Q: The target is an acylphosphatase from Planctomycetota: MIFLPPENEYSAGLPNNAEYIILMAKVNSMTIAKHIVFCGYVQGVGFRFTAKNIAKRYDLKGFVRNLEDGKVEMRLQGEPEDIDDCIEDLKESFTIRKVEIEDADVNTSYEDFGIAF

The starting minibinder is: MKIDKKGLSPNERIIADGLEEIYDEALATYKAHGGKLSLEEFKKGYIDIGQDFANYAVFFFPPEKREKAFEEIMKRVREDAEKLVKELEKLKQ

Structure prediction before any mutation:
Amino acid sequence: MIFLPPENEYSAGLPNNAEYIILMAKVNSMTIAKHIVFCGYVQGVGFRFTAKNIAKRYDLKGFVRNLEDGKVEMRLQGEPEDIDDCIEDLKESFTIRKVEIEDADVNTSYEDFGIAF
Amino acid sequence: MKIDKKGLSPNERIIADGLEEIYDEALATYKAHGGKLSLEEFKKGYIDIGQDFANYAVFFFPPEKREKAFEEIMKRVREDAEKLVKELEKLKQ
Repeated sequence: MIFLPPENEYSAGLPNNAEYIILMAKVNSMTIAKHIVFCGYVQGVGFRFTAKNIAKRYDLKGFVRNLEDGKVEMRLQGEPEDIDDCIEDLKESFTIRKVEIEDADVNTSYEDFGIAF
Repeated sequence: MKIDKKGLSPNERIIADGLEEIYDEALATYKAHGGKLSLEEFKKGYIDIGQDFANYAVFFFPPEKREKAFEEIMKRVREDAEKLVKELEKLKQ
């Protein structure tokens, strides 16, 4: 029952293997982390609270923080599609001229999303 | 901080919840990392976050009410900042 793929909910020509492949795809739909920097009219305009509200709605972890150069940095940790949707929602809500995105290592100590000082 | 929410409109409850969260998170942040910022620096950061909240929160109001709503929220943010500083001063004693 364990690591064998004996139970094929989806017997499309490969009994047991199709269910295993679907299960492995579900397991591989995993948490990732991104570090994002937003450039534009993003400080003093409600960006951080909007980002917090959106990130929590998508069940994303991390933080958002103003940078001294007028940019905003953000860490988003969660499902890749949810991260993309969060970024797109912010781009629809604010005048953002540039978004810089880098991969980051997942850090399980992030249990929520908050505004950092 | 605890704000009495009895009788508040839905929009007023959203504001009260946000103000409570800002205050509680600021107090917790100071206790966890204490002393690394002066109380003046911490107060400035608090007011900065409160301004961001105010700009976010005014969109729960009709456009004609947003300027007044912003002013009222910021008045409360500044009052809460003073309360926070006094609370932190007591913790240092």

A: All structures and binding outcomes here are computed predictions, not measurements.

Q: The first trial mutates the binder with E25S and D52A. E25 forms a salt bridge with target K52. D52 hydrogen-bonds to the target backbone from G46 through F49 and pairs with target R48. Do we lose predicted affinity?

A: Yes, it falls sharply, and no reliable complex emerges. Both acidic groups are gone, which probably explains it, though their shares cannot be separated.

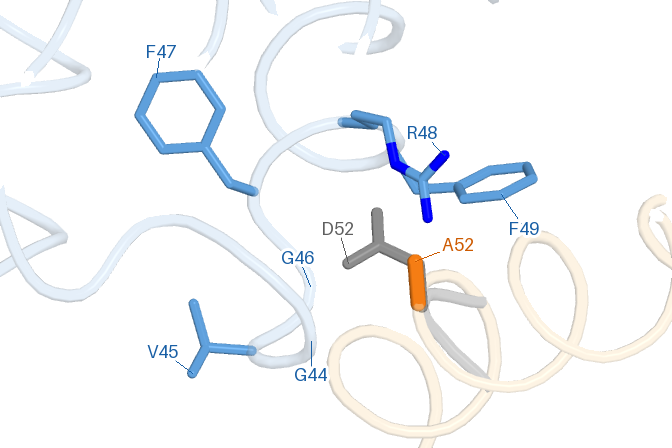
D52A overlaid on the parent's pose near target G44 to F49, with the old side chain gray, the new one orange and target residues blue. Here and below, any dashes link polar atoms that lie close in one sampled model; some don't hold up in repeat predictions, and the text doesn't count them.

Q: Next come I22F, at a residue resting on target F49, and D52W. I'm curious whether these leave the target bound more firmly than the parent sequence, our best so far, does.

A: No, far less firmly in the prediction, with no dependable pose. Tryptophan cannot accept backbone hydrogen bonds as aspartate does, and either new ring may crowd the site.

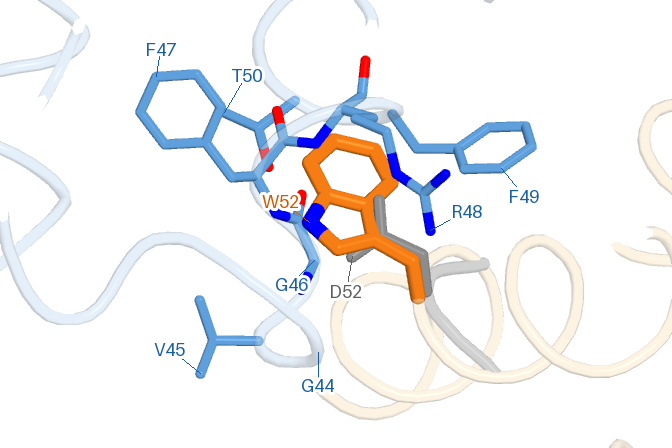
D52W overlaid on the parent's pose beside target G44 to T50.

Q: Binder E41 has no steady target contact, while N55 touches target V45 and hydrogen-bonds to the G44 backbone. Is predicted binding lost with E41Q and N55V?

A: No, it's gained, and both mutations enter the parent sequence. V55 gives up the hydrogen bond but lies against target V45 and G46. Nonpolar contact may suit this loop, although E41Q could also contribute.

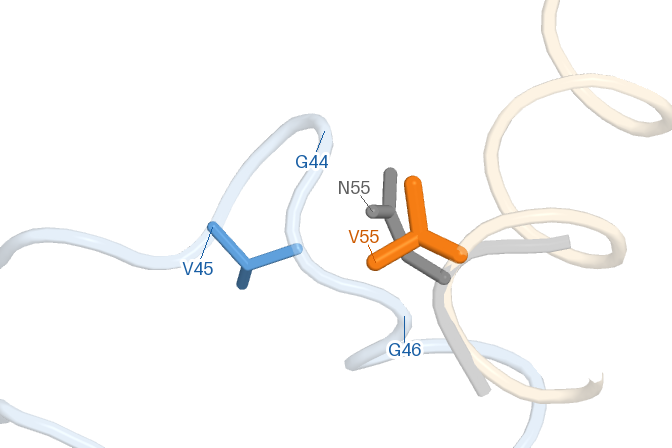
N55V beside target G44, V45 and G46.

Q: Binder F42 leans on target F117, and I49 on target F49, I115 and F117. Describe how the F42Q, I49Q variant binds compared with the parent sequence.

A: It is predicted to bind far more weakly, without a trustworthy placement. Polar amides are probably poor partners for this hydrophobic patch.

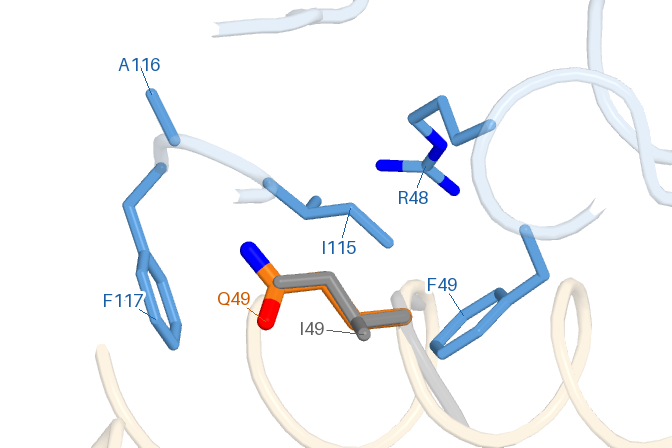
I49Q overlaid on the parent's pose among target R48, F49, I115, A116 and F117.

Q: Binder D48 holds target R48 through a salt bridge and a backbone hydrogen bond, and F53 touches target F49. Does the D48N, F53A variant bind more tightly?

A: No; modelled binding is much weaker. N48 hydrogen-bonds to R48 but lacks the charge. A53 still reaches target F49, yet binder I49 and D52 stop packing against it. Lost charge pairing and a looser fit around that ring could both matter.

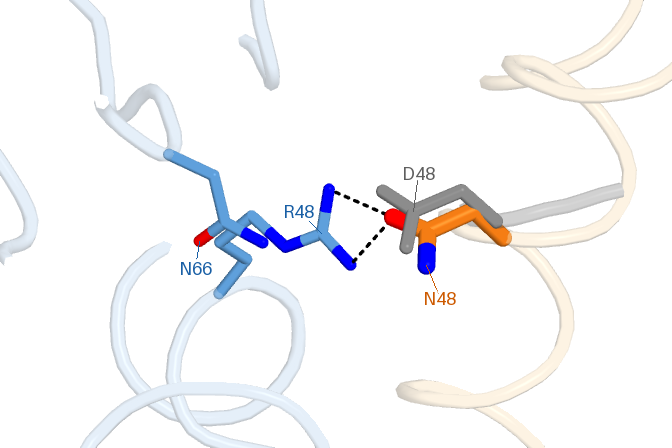
D48N near target R48 and N66.

Q: Binder Y56 covers target F49 and T50. If we make Y56E together with F42L, shrinking the residue against target F117, do we lose affinity?

A: Yes, predicted affinity drops steeply, and the binder's placement becomes uncertain. A carboxylate likely cannot replace a ring against target F49, though F42L may share the cost.

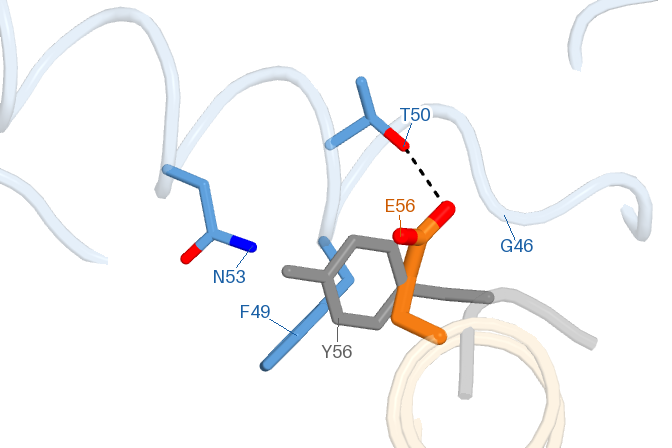
Y56E near target G46, F49, T50 and N53.

Q: Binder E25 pairs with target K52, and A26 touches target F117. Do E25K and A26G leave the target bound more firmly?

A: No, less firmly, by the prediction. K25 loses the salt bridge and rests on F117, which G26 only grazes. Like charges may repel, and glycine both removes a methyl group and tends to loosen a helix.

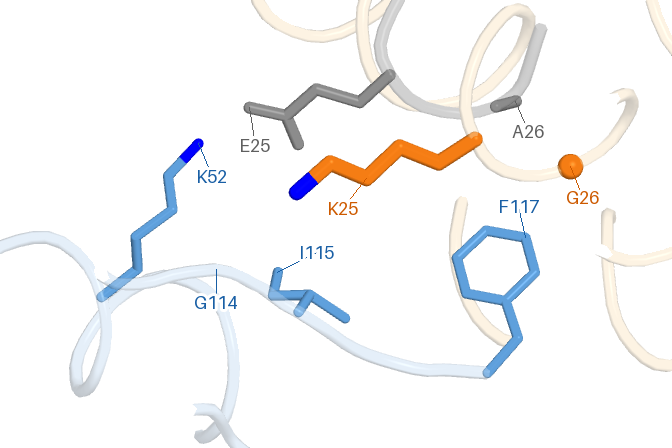
E25K and A26G near target K52, G114, I115 and F117.

Q: E25D shortens that same partner of target K52, and K65L changes a third-helix residue with no lasting target contact. Is binding lost?

A: No, the predicted gain is large, and both are carried forward. D25 keeps the salt bridge, fits against target G114 and I115, and hydrogen-bonds to the I115 backbone. Binder L37 now meets target F117, and binder D52 shifts its backbone hydrogen bonding from target V45 toward F47 and F49. The shorter acid plausibly seats the binder better, but no variant separates it from K65L.

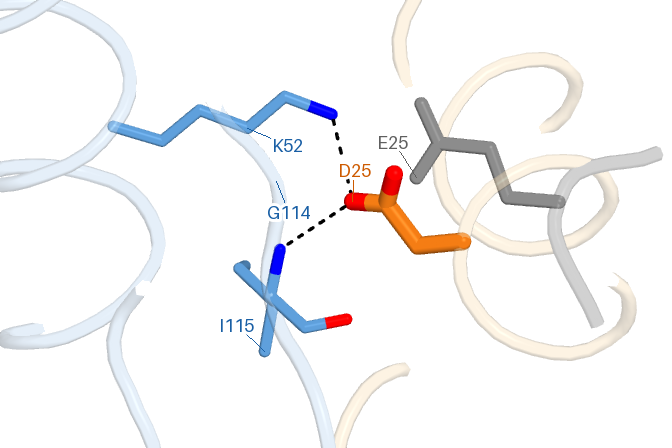
E25D with target K52, G114 and I115.

Q: Binder Y46 just brushes target F117, and V55 sits on target V45 and G46. Describe how the Y46W, V55N variant compares with the parent sequence.

A: It is expected to bind about equally, so the parent sequence stays. W46 remains marginal, N55 recovers its hydrogen bond to target G44, and binder F42 slips off F117. Position 55 seems to accept either residue, which cautions against crediting valine alone for the earlier gain.

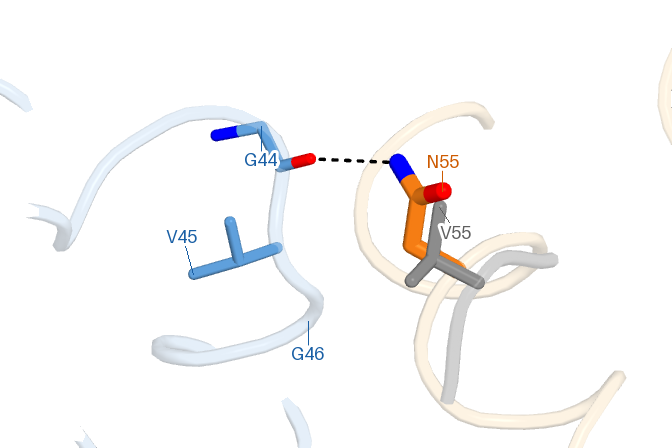
V55N beside target G44, V45 and G46.

Q: Y46N changes that same peripheral residue, and D52M replaces the acid that binds the target's G46 to F49 backbone. Does this variant bind more tightly?

A: No; predicted binding is far weaker, with no convincing pose. Methionine cannot stand in for a carboxylate against backbone NH groups, making it the likelier cause, although Y46 could support the binder's fold.

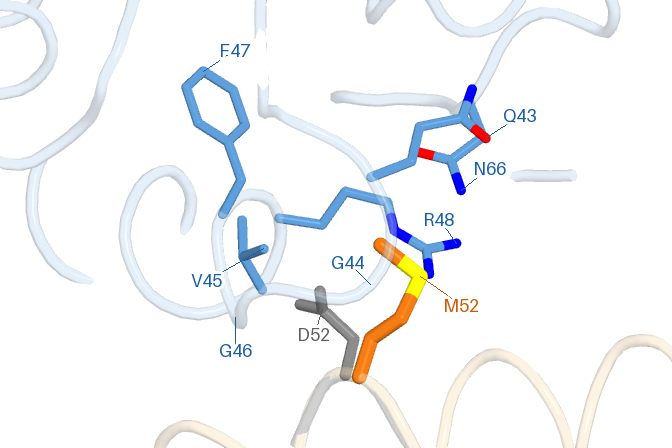
D52M overlaid on the parent's pose near target Q43 to R48 and N66.

Q: Binder A26 and the loop residue L37 both touch target F117. If we make A26V and L37V, do we lose affinity?

A: Yes, computed affinity falls a long way. V26 still touches F117, but V37 does not, and binder D25 loses target G114 and I115. Extra bulk at 26 or shorter reach at 37 may unsettle this part of the interface.

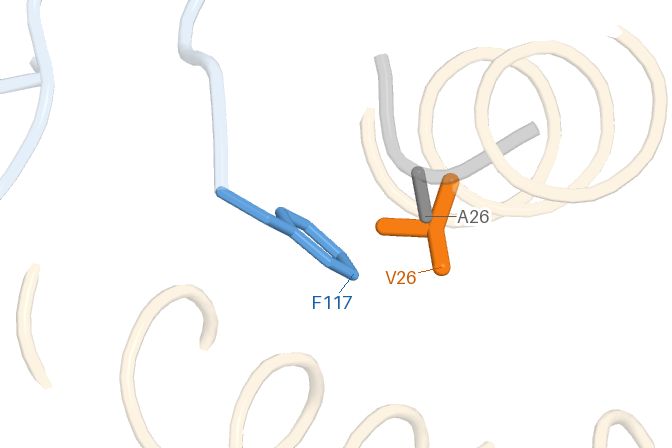
A26V against target F117.

Q: Binder E72, in the third helix, makes no steady target contact. I'm curious whether E72N leaves the target bound more firmly.

A: No, about as firmly in the prediction, and it is not kept. N72 also stays clear of the target, so its charge probably matters little.

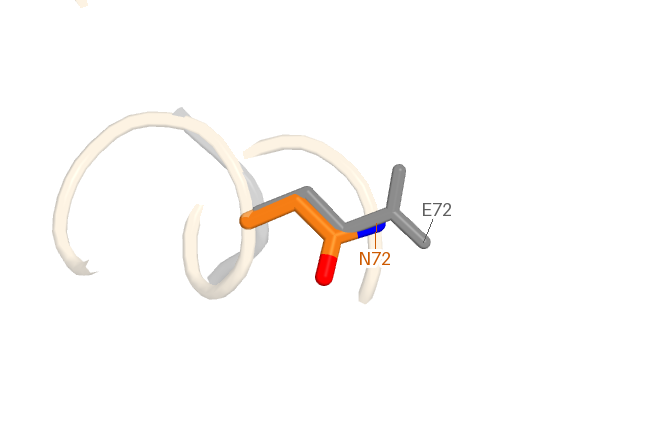
E72N, with no target residue close enough to draw.

Q: Binder I22 rests on target F49, and F42 on target F117. Is binding lost with I22F and F42L?

A: Yes, predicted binding declines greatly. Both new residues keep their partners, but binder D25 again lets go of target G114 and I115. Shape seems to matter as well as hydrophobicity, though neither mutation is tested alone.

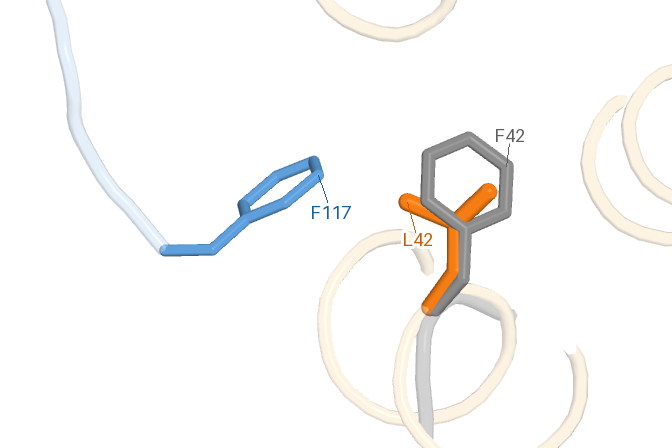
F42L against target F117.

Q: Binder D25 engages target K52, G114 and I115, while D52 binds target R48 and the surrounding backbone. Describe how the D25G, D52E variant compares.

A: It is modelled as binding much more weakly, with no reliable arrangement. Glycine removes the side chain at 25. Glutamate keeps the charge at 52 but may be too long for the backbone site.

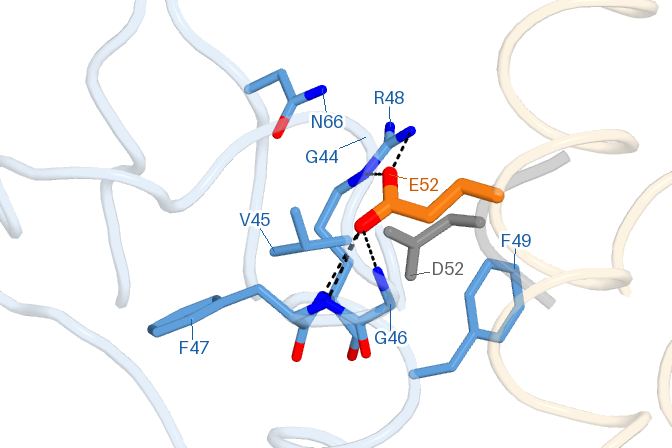
D52E near target G44 to F49 and N66.

Q: Binder D25 and D48 pair with target K52 and R48, respectively. Does the D25M, D48Q variant bind more tightly?

A: No; expected binding is far weaker, and the pose is uncertain. Neither replacement can form a salt bridge, which is the probable reason.

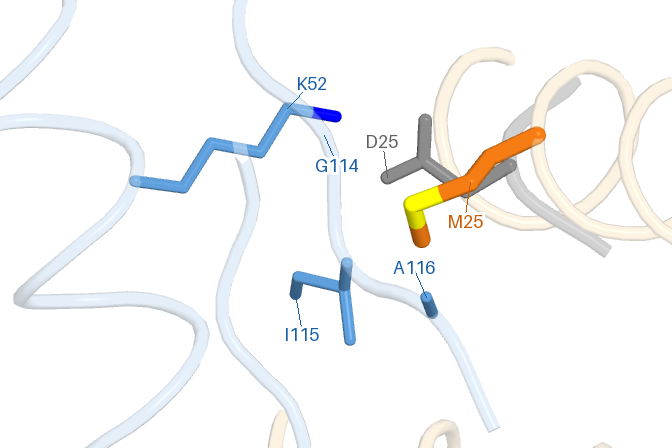
D25M overlaid on the parent's pose near target K52, G114, I115 and A116.

Q: Binder L84 lies in the third helix, without steady target contact. If we make L84F, do we lose affinity?

A: No, we gain predicted affinity, and the mutation is kept. F84 has no steady target contact either, so the contacts don't explain the gain.

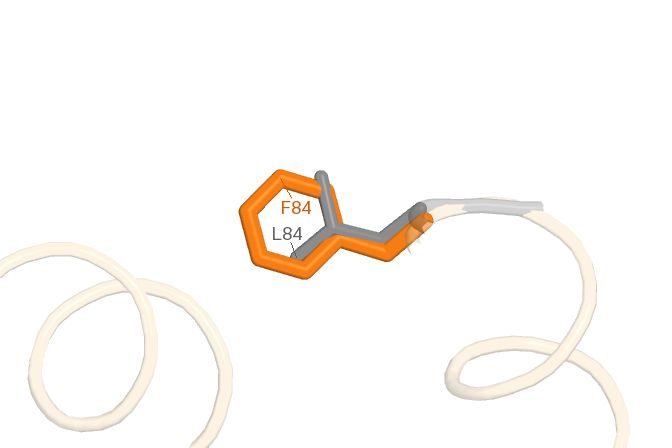
L84F, with no target residue near enough to show.

Q: Which design is best overall?

A: The one carrying E25D, E41Q, N55V, K65L and L84F, predicted to bind far better than the start, with a confidently modelled interface: MKIDKKGLSPNERIIADGLEEIYDDALATYKAHGGKLSLEQFKKGYIDIGQDFAVYAVFFFPPELREKAFEEIMKRVREDAEKFVKELEKLKQ

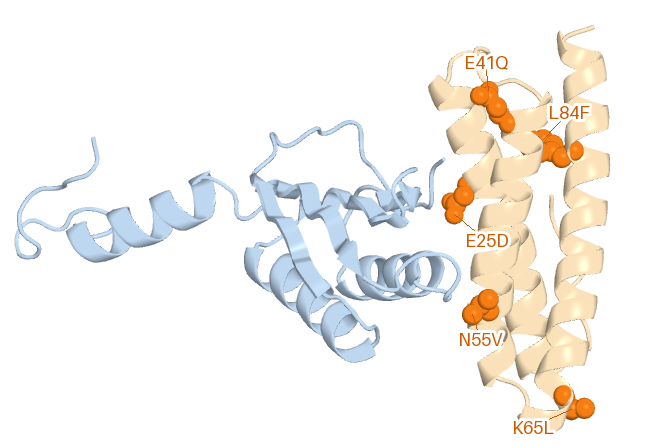
The final complex, with the target pale blue, the binder pale orange and side chains that differ from the start as orange spheres.

Q: What does this target want from a binder?

A: The predictions favor well-placed acids beside closely fitted hydrophobic residues. Binder D52 meets the target's G46 to F49 backbone and R48, and every variant replacing it fares far worse, even with glutamate. Binder D48 also pairs with R48. Aspartate at binder 25 reaches both target K52 and the I115 backbone, while binder E21 adds a salt bridge to K52.

Target F49 is covered by binder I22, I49, F53 and Y56, and target F117 by binder A26, T29, L37 and I49. Binder 55 appears to accept valine or asparagine.

The predictions argue against neutralizing the aspartates, placing lysine at 25, making the hydrophobic contacts polar, or resizing binder 22, 26, 37, 42 and 53. Since most mutations come in pairs, these preferences for individual positions remain inferences.